The target was a zinc finger DksA/TraR C4-type domain-containing protein from Catellatospora: MNAEGETMTPETDAVDLTDLGRMLRQRHDDTAEQLRGLREQTGSVLAGESGSGDAADVGTLAVESSEQAALAAALAEQLARLRAAVARLDAGTFGVCERCGKQVPPVRLQVMPWVTHCVPCQSAAEKRR

The starting binder was an 81-residue miniprotein: SEKEVFLADISEFSKIISQNPNFIDEQVELLLKFIEETPKYPKPSYDEIKKILKKYLEKKLSKKKFNELLKKVEEIVEKAQ

This is the structural model for those sequences.
């Protein structure tokens, strides 16, 4: 009996919230795999699990090691942002501006799913610094 | 301004693209979609966007792909004027 509403017109046929959620999870998984692959490639065996606190043991100042560490840190930061966005998706608050309650534009969510504000509210917040 | 948020978004995503080499082609296409489909703000100039793209993506893409990206962005911006 509950299927009566199915024939309601689809709204934003370009991108909807279910598609955004699938894309977000895929991007999270892809980013996690990139980070895992990078750590395997850089010989994280010598650096331990976190890569922290091992500089004195190695005794080597390799530019490549420093660049790979910076890339890994950037990917880890991106992954943390993606996880926060997945948490909002799971909580049912994904895509809603935290200030005004309106839907964040779908294309903005595609590129930066961790944003919590629509553009006008983000602009107002940045002017307040 | 909303233009400044738009430019900041382009900059942030371009930086992220530069840091995700395994998916760079897919993410560049998404960047183009973002630039094209963000309609209701004062559009930045092509030069403003080009500066951002050169900062983050010029060295991460082949010369051919980067020039194609610039051409597509130029077409999008000029059509929006």
């Amino acid at each position: 009996m509950n299927a009566e509403g199915e024939t309601m017109t689809p709204e934003t046929d370009a991108v909807d919230l279910t598609d955004l959620g699938r894309m977000l999870r895929q991007r999270h998984d892809d980013t996690a795999e990139q980070l895992r692959g990078l750590r395997e490639q850089t010989g994280s065996v010598l650096a331990g699990e976190s890569g922290s606190g091992d500089a004195a043991d190695v005794g080597t100042l390799a530019v490549e090691s420093s660049e790979q560490a910076a890339l890994a840190a950037a990917l880890a930061e991106q992954l943390a942002r993606l996880r926060a966005a997945v948490a909002r998706l799971d909580a049912g608050t994904f895509g809603v501006c935290e200030r005004c309650g309106k839907q964040v534009p779908p294309v903005r969510l595609q590129v930066m799913p961790w944003v919590t504000h629509c553009v006008p509210c983000q602009s107002a917040a940045e002017k307040r610094r | 301004s909303e233009k400044e948020v738009f430019l900041a978004d382009i900059s942030e995503f371009s930086k992220i693209i530069s840091q995700n080499p395994n998916f760079i082609d897919e993410q560049v296409e998404l960047l183009l979609k973002f630039i094209e489909e963000t309609p209701k703000y004062p559009k930045p100039s092509y030069d403003e966007i080009k500066k951002i793209l050169k900062k983050y993506l010029e060295k991460k893409l082949s010369k051919k792909k980067f020039n194609e990206l610039l051409k597509k962005v130029e077409e999008i911006v000029e059509k929006a004027q």

The site was mostly helical. It combined nonpolar target residues (Ala74, Val107, Val111, Met112, Trp114, Val119, Pro120) with polar ones (Asp30, Gln34, Gln78, Arg81, Arg108, Gln110, Ser123), and the binder met it with its first two helices and nearby loops. All structures were modelled, so every effect on binding is a prediction rather than a measurement. Each step mutated the template, the best binder so far, and was compared with it.

## Step 1: Positions 2, 19, 30 and 33

The mutations were Glu2 to Arg, Gln19 to Thr, Leu30 to Val and Lys33 to Leu. On the target, Glu2 had contacted Val119 and Pro120, Gln19 Ala74 and Gln78, Leu30 Gln110 and Val111, and Lys33 Gln110. The result was a large predicted loss, with no reliable bound structure. Shorter side chains at 19 and 33 may have given up hydrogen bonds.

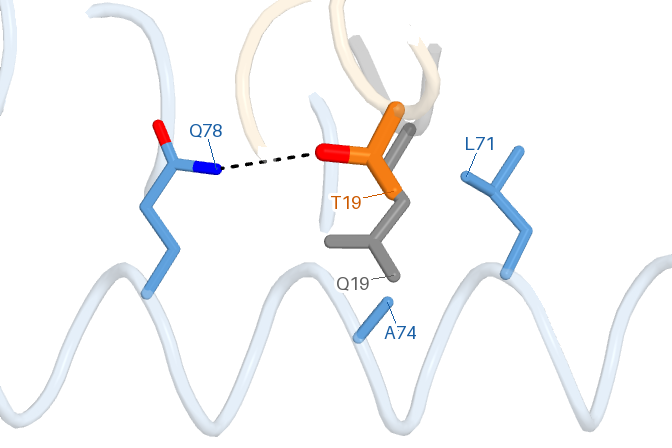
Gln19 to Thr near target Ala74 and Gln78, with the old side chain gray, the new one orange and target residues blue. Only one of the repeated predictions is pictured each time, with dashes for its possible hydrogen bonds; the text follows the consensus of the predictions, so the two can differ.

## Step 2: Positions 13 and 34

Phe13 to Trp and Phe34 to Met changed two rings that lay against target Val111, the latter also reaching Val107 and Arg108. The variant greatly underperformed in silico and could not be placed with confidence. This patch may prefer rings close to phenylalanine in size.

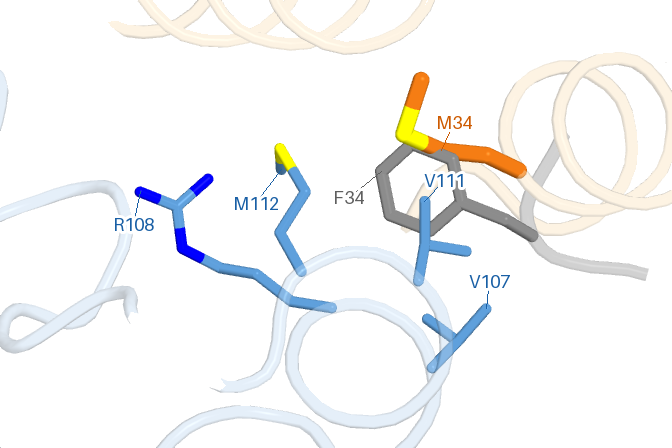
Phe34 to Met with target Val107, Arg108 and Val111.

## Step 3: Positions 12 and 37

Glu12 to Lys was paired with Glu37 to Phe. Glu12 had formed a salt bridge with target Arg81 and touched Met112, while Glu37 rested on Val107. The modelled interaction got weaker. The new residues only grazed Met112 and Val107, and binder Gln19 and Lys33 lost their hydrogen bonds. Placing a positive charge near Arg81 probably contributed.

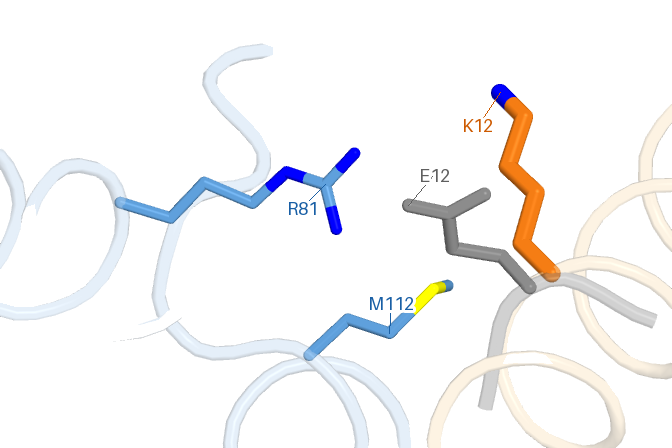
Glu12 to Lys beside target Arg81 and Met112.

## Step 4: Positions 4, 12, 33 and 37

This step introduced Glu4 to Trp, Glu12 to Trp, Lys33 to Tyr and Glu37 to Phe. Glu4 had no steady contact, and the others had met target Arg81 and Met112, Gln110, and Val107, respectively. The set was predicted to be highly damaging, and no dependable pose emerged. Aromatic rings apparently substituted poorly for these charged side chains.

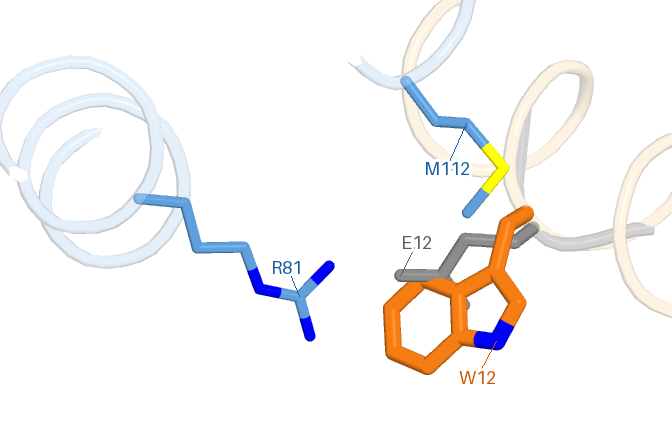
Glu12 to Trp, overlaid on the template's pose, with target Arg81 and Met112.

## Step 5: Positions 4 and 13

Glu4 to Ser altered a residue without a stable partner, and Phe13 to Tyr added a hydroxyl to the ring on target Val111. The pair was predicted to be advantageous and was carried into the template. Tyr13 stayed on Val111, Ser4 remained unengaged, and binder Lys33 lost its hydrogen bond to target Gln110. These contacts did not explain the gain.

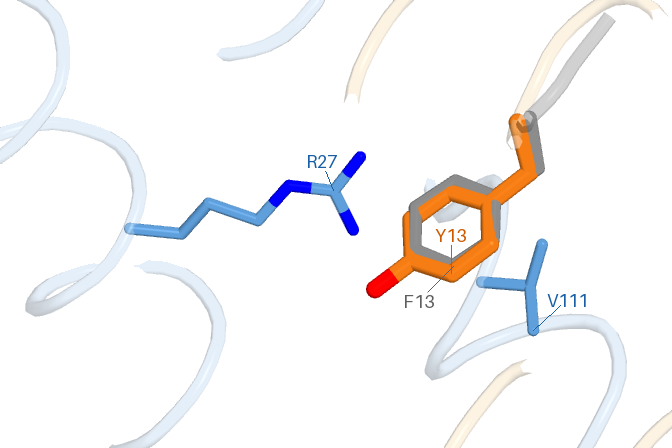
Phe13 to Tyr with target Arg27 and Val111.

## Step 6: Positions 1, 2, 12 and 13

Ser1 to His and Glu2 to Leu changed residues near target Ser123, with Glu2 also on Val119. Glu12 to Asn and Tyr13 to Gln changed the partners of Arg81 and Val111. By the model, this variant was far less likely to bind, and its placement was uncertain. Removing both a bridging charge and a packing ring was a plausible cause.

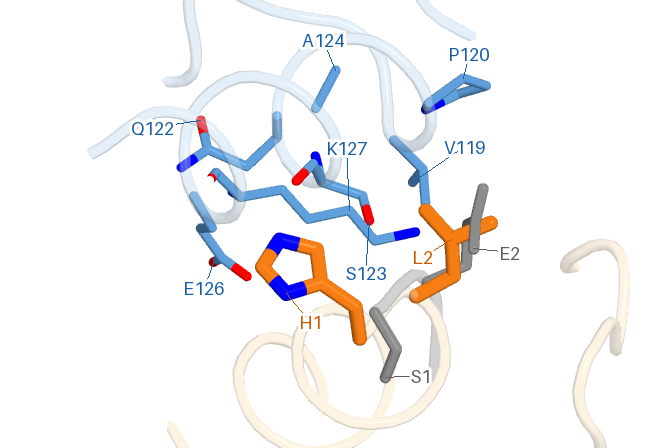
Ser1 to His and Glu2 to Leu, overlaid on the template's pose, near target Val119, Pro120 and Ser123.

## Step 7: Positions 23 and 29

Phe23 to Lys replaced a loop residue lying against target Asp30, and Glu29 to Lys replaced one with no lasting contact. The variant outperformed in silico and became the template. Lys23 only brushed target Gln34 here, and Lys29 found no partner. Lysine may suit the acidic neighborhood of Asp30, although no salt bridge appeared at this step.

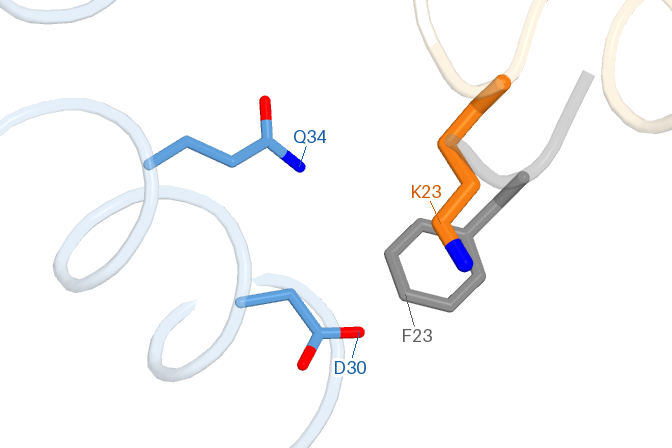
Phe23 to Lys near target Asp30 and Gln34.

## Step 8: Positions 13, 16, 30 and 41

The mutations were Tyr13 to Arg, Ile16 to Pro, Leu30 to Gln and Tyr41 to Trp. On the target, Tyr13 and Leu30 had shared Val111, Ile16 had met Gln78 and Trp114, and Tyr41 had covered Val119 and Pro120. A large predicted loss followed, without a trustworthy complex. Proline may have distorted the first helix, and polar replacements probably suited Val111 poorly.

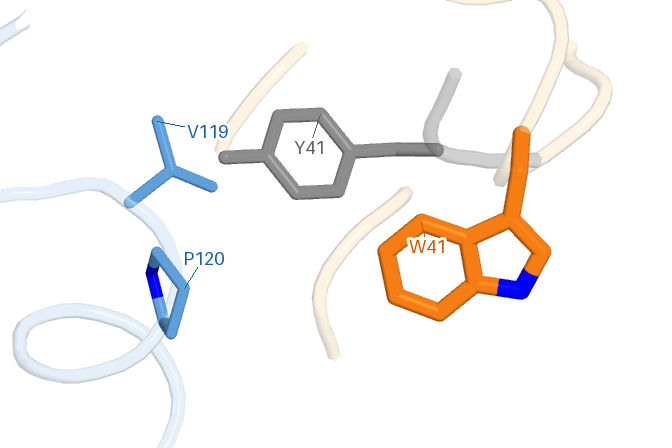
Tyr41 to Trp, overlaid on the template's pose, with target Val119 and Pro120.

## Step 9: Positions 16 and 22

Ile16 to Ser was combined with Asn22 to Ser. Ile16 had nestled against target Gln78 and Trp114, whereas Asn22 only skimmed Gln34. The pair was predicted to be damaging. Ser22 gained a hydrogen bond to Gln34, but Ser16 hardly reached Arg27 or Gln78 and left Trp114. The lost nonpolar packing likely outweighed the new bond.

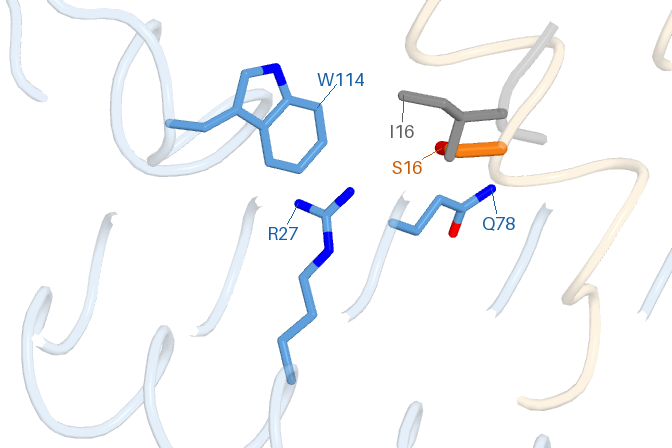
Ile16 to Ser among target Arg27, Gln78 and Trp114.

## Step 10: Positions 12 and 16

Glu12 to Trp and Ile16 to Met altered the residues facing target Arg81 and Met112, and Gln78 and Trp114. The modelled interaction got much weaker. Trp12 lay against Arg81, Met112 and Trp114 but could not form the salt bridge. Met16 kept only Gln78, and binder Gln19 lost its hydrogen bond there. The ring's added packing apparently did not compensate.

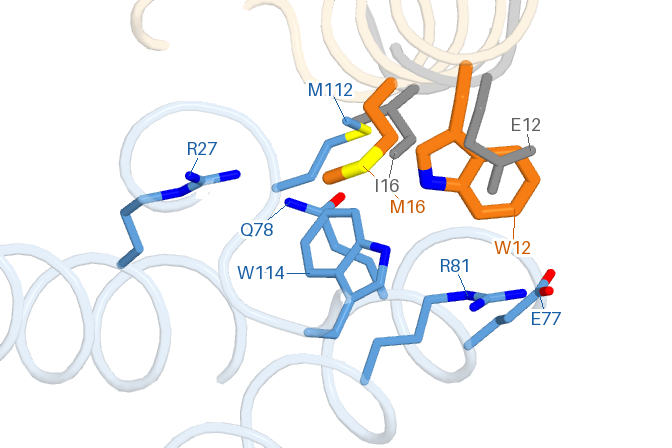
Glu12 to Trp and Ile16 to Met with target Gln78, Arg81, Met112 and Trp114.

## Step 11: Positions 12, 13, 19 and 33

Glu12 to Val, Tyr13 to Ser, Gln19 to Arg and Lys33 to Gln were made together. Their target partners had included Arg81, Val111, Ala74 and Gln78, and Val107, respectively. The variant underperformed heavily in silico. Val12 kept only Met112, and the other replacements made glancing contacts. Binder Glu37 gained target Val107, but Leu30 left Gln110 and Val111, suggesting that packing around Val111 had loosened.

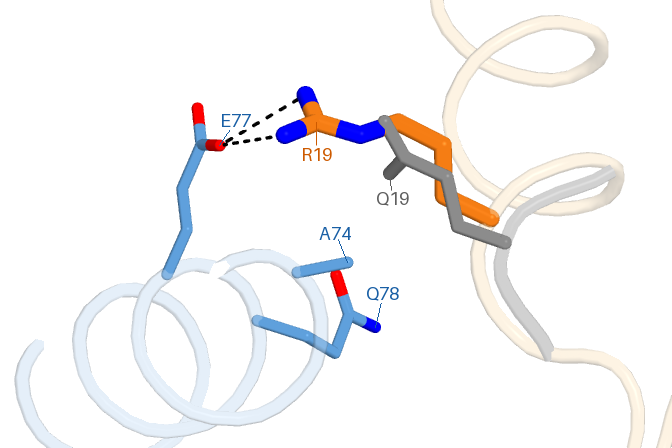
Gln19 to Arg near target Ala74, Glu77 and Gln78.

## Step 12: Positions 6, 34, 46 and 54

The mutations were Phe6 to Ile, Phe34 to Tyr, Tyr46 to Phe and Lys54 to Glu. Only Phe34 had steady target contacts, with Val107, Arg108 and Val111. The result was a predicted gain, and all four entered the template. Tyr34 preserved those contacts, Ile6 grazed target Val119, and binder Glu37 settled on Val107, while Phe46 and Glu54 stayed unengaged. Packing may have improved, but no single mutation could be credited.

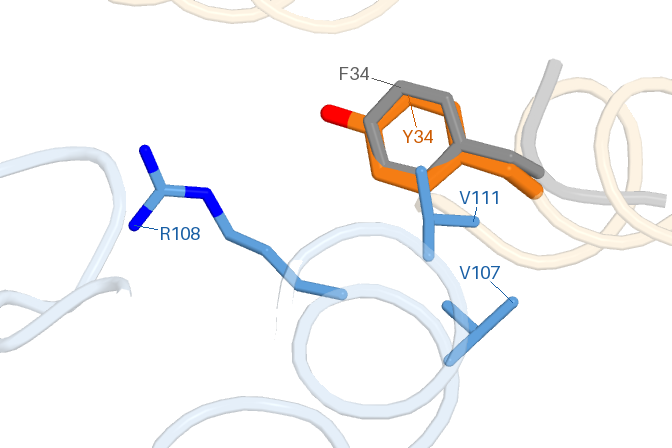
Phe34 to Tyr against target Val107, Arg108 and Val111.

## Step 13: Positions 9, 12, 33 and 37

Asp9 to Glu and Glu12 to Val changed the residues bridging to target Arg108 and Arg81. Lys33 to Gln and Glu37 to Leu changed two on Val107, with Lys33 also hydrogen-bonded to Gln110. The combination was predicted to be severely damaging and gave no convincing pose. Val12 could not pair with arginine, and the longer Glu9 may have misplaced its charge.

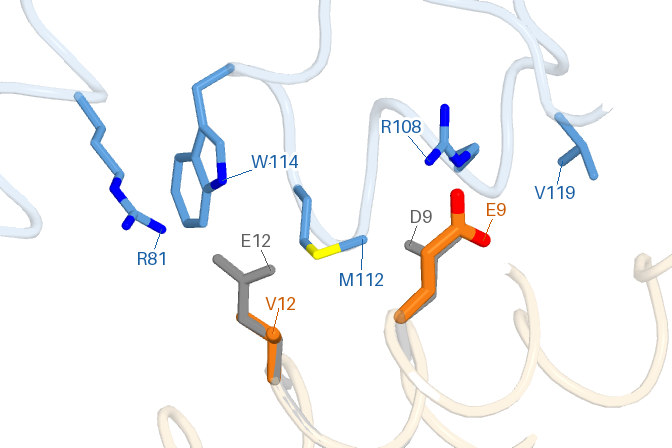
Asp9 to Glu and Glu12 to Val, overlaid on the template's pose, with target Arg81, Arg108 and Met112.

## Step 14: Positions 23 and 33

Lys23 to Met was paired with Lys33 to Ile. In this template, Lys23 formed a salt bridge with target Asp30, and Lys33 engaged Val107 and Gln110. By the model, binding became much less likely. Met23 had no steady partner, Ile33 scarcely met Val107, and binder Leu30 left target Val111. Neither nonpolar side chain could replace lysine's polar interactions, which probably mattered.

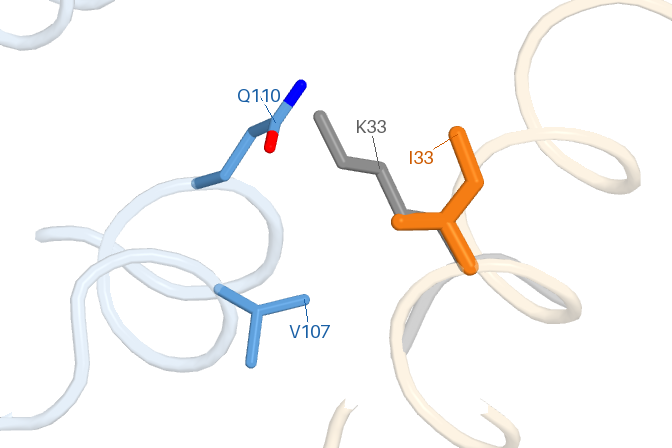
Lys33 to Ile beside target Val107 and Gln110.

## Step 15: Positions 12, 20, 38 and 41

This step made Glu12 to Trp, Asn20 to Met, Thr38 to Leu and Tyr41 to Gln. On the target, Glu12 had paired with Arg81, Asn20 had hydrogen-bonded to Gln34, Thr38 had brushed Val107, and Tyr41 had covered Val119 and Pro120. The predicted loss was large. Trp12 again met Arg81, Met112 and Trp114, and Met20 reached Ala74, Leu75 and Gln78. However, Leu38 and Gln41 made no stable contact, and binder Ile16 left Gln78. The new packing seemingly could not replace the lost polar bonds and tyrosine ring.

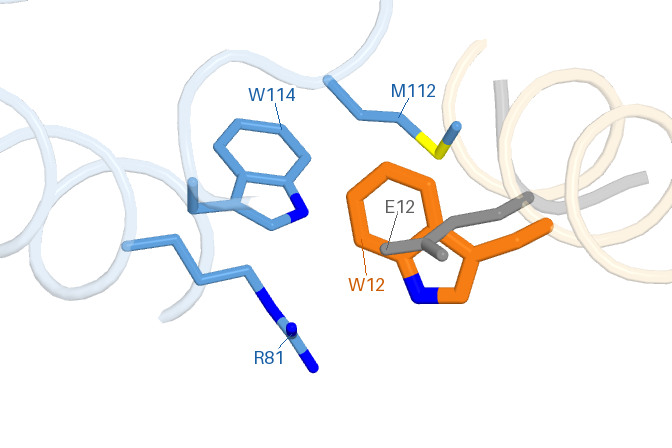
Glu12 to Trp with target Arg81, Met112 and Trp114.

## Step 16: Positions 38 and 78

Thr38 to Ala shortened a residue just within reach of target Val107, and Glu78 to Lys reversed a charge without a target partner. The pair was predicted to be tolerated, with about the same performance, and the template was kept. Neither new residue held a contact, consistent with both positions being peripheral.

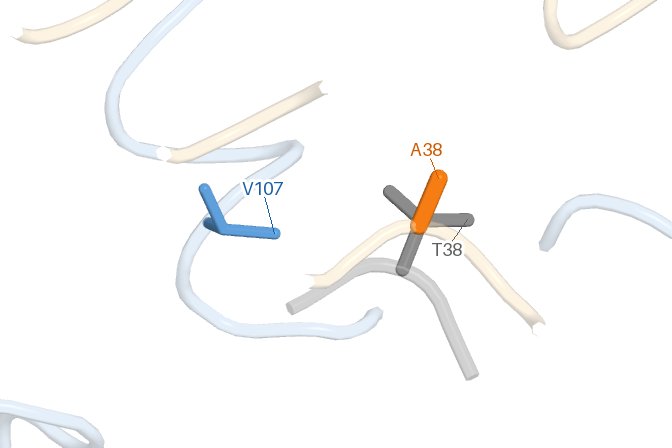
Thr38 to Ala near target Val107.

## Step 17: Positions 19 and 23

Gln19 to Tyr changed the residue on target Ala74, and Lys23 to Ile changed the partner of Asp30. The modelled interaction weakened. Tyr19 stayed on Ala74, while Ile23 had no lasting contact. As in step 14, the missing salt bridge was a likely contributor.

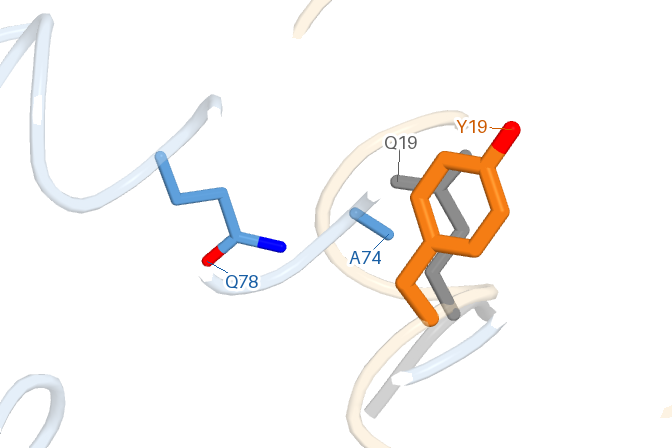
Gln19 to Tyr with target Ala74 and Gln78.

## Step 18: Positions 16 and 20

Ile16 to Tyr and Asn20 to Tyr enlarged the residues facing target Gln78 and Trp114, and Gln34. The variant strongly underperformed in silico. Tyr16 met Arg27 and Gln78 but not Trp114, and Tyr20 lay on Gln34 and Leu75 without the hydrogen bond. Binder Glu37 also left target Val107, so the bulky rings may have shifted the binder.

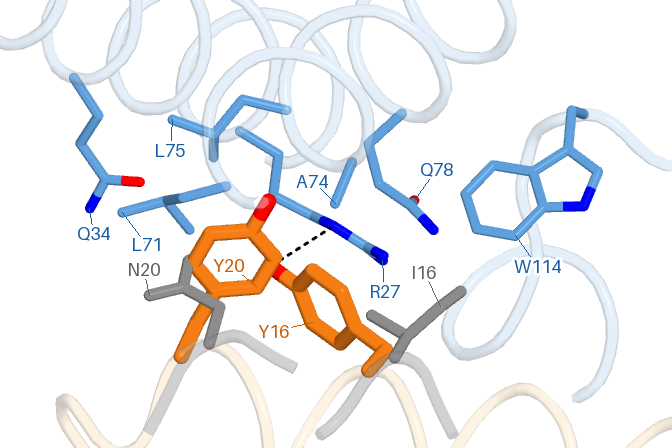
Ile16 to Tyr and Asn20 to Tyr among target Arg27, Gln34, Leu75, Gln78 and Trp114.

## The final design and the target's preferences

The best design came from step 12 and carried the mutations of steps 5, 7 and 12. It far outperformed the starting binder in silico, with a confidently modelled interface: SEKSVILADISEYSKIISQNPNKIDEQVKLLLKYIEETPKYPKPSFDEIKKILEKYLEKKLSKKKFNELLKKVEEIVEKAQ

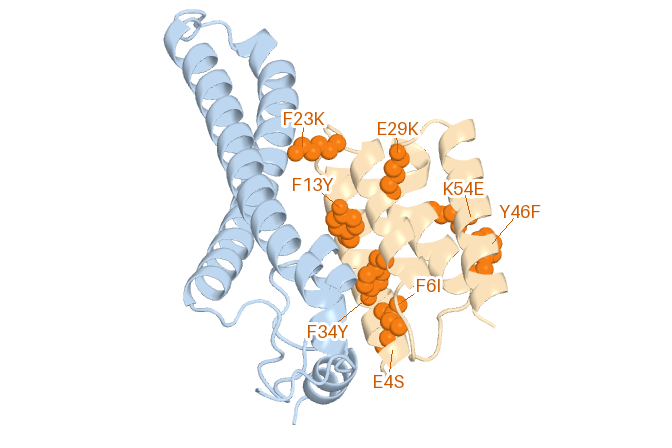
The final complex, with the target pale blue, the binder pale orange and side chains that differ from the start as orange spheres.

The predictions favored charge complementarity, with binder Asp9 and Glu12 opposite target Arg108 and Arg81, and binder Lys23 opposite Asp30. They also favored close packing around target Val107 and Val111, supplied by binder Tyr13, Leu30 and Tyr34, and a compact, branched Ile16 against target Trp114 and Gln78.

Binder Glu2, Val5 and Tyr41 covered the region of target Val119. Polar side chains suited the remaining contacts, with binder Gln19 on target Ala74, Asn20 bonded to Gln34, Lys33 bonded to Gln110, and Glu37 on Val107.

The predictions disfavored removing the acid at binder position 12, placing nonpolar residues at 23 or 33, straying from phenylalanine or tyrosine at 13 and 34, and replacing Ile16. Because mutations were always made in groups, these preferences remained inferences. The recurring pattern was that new packing did not bring a predicted gain when existing salt bridges or hydrogen bonds were lost with it.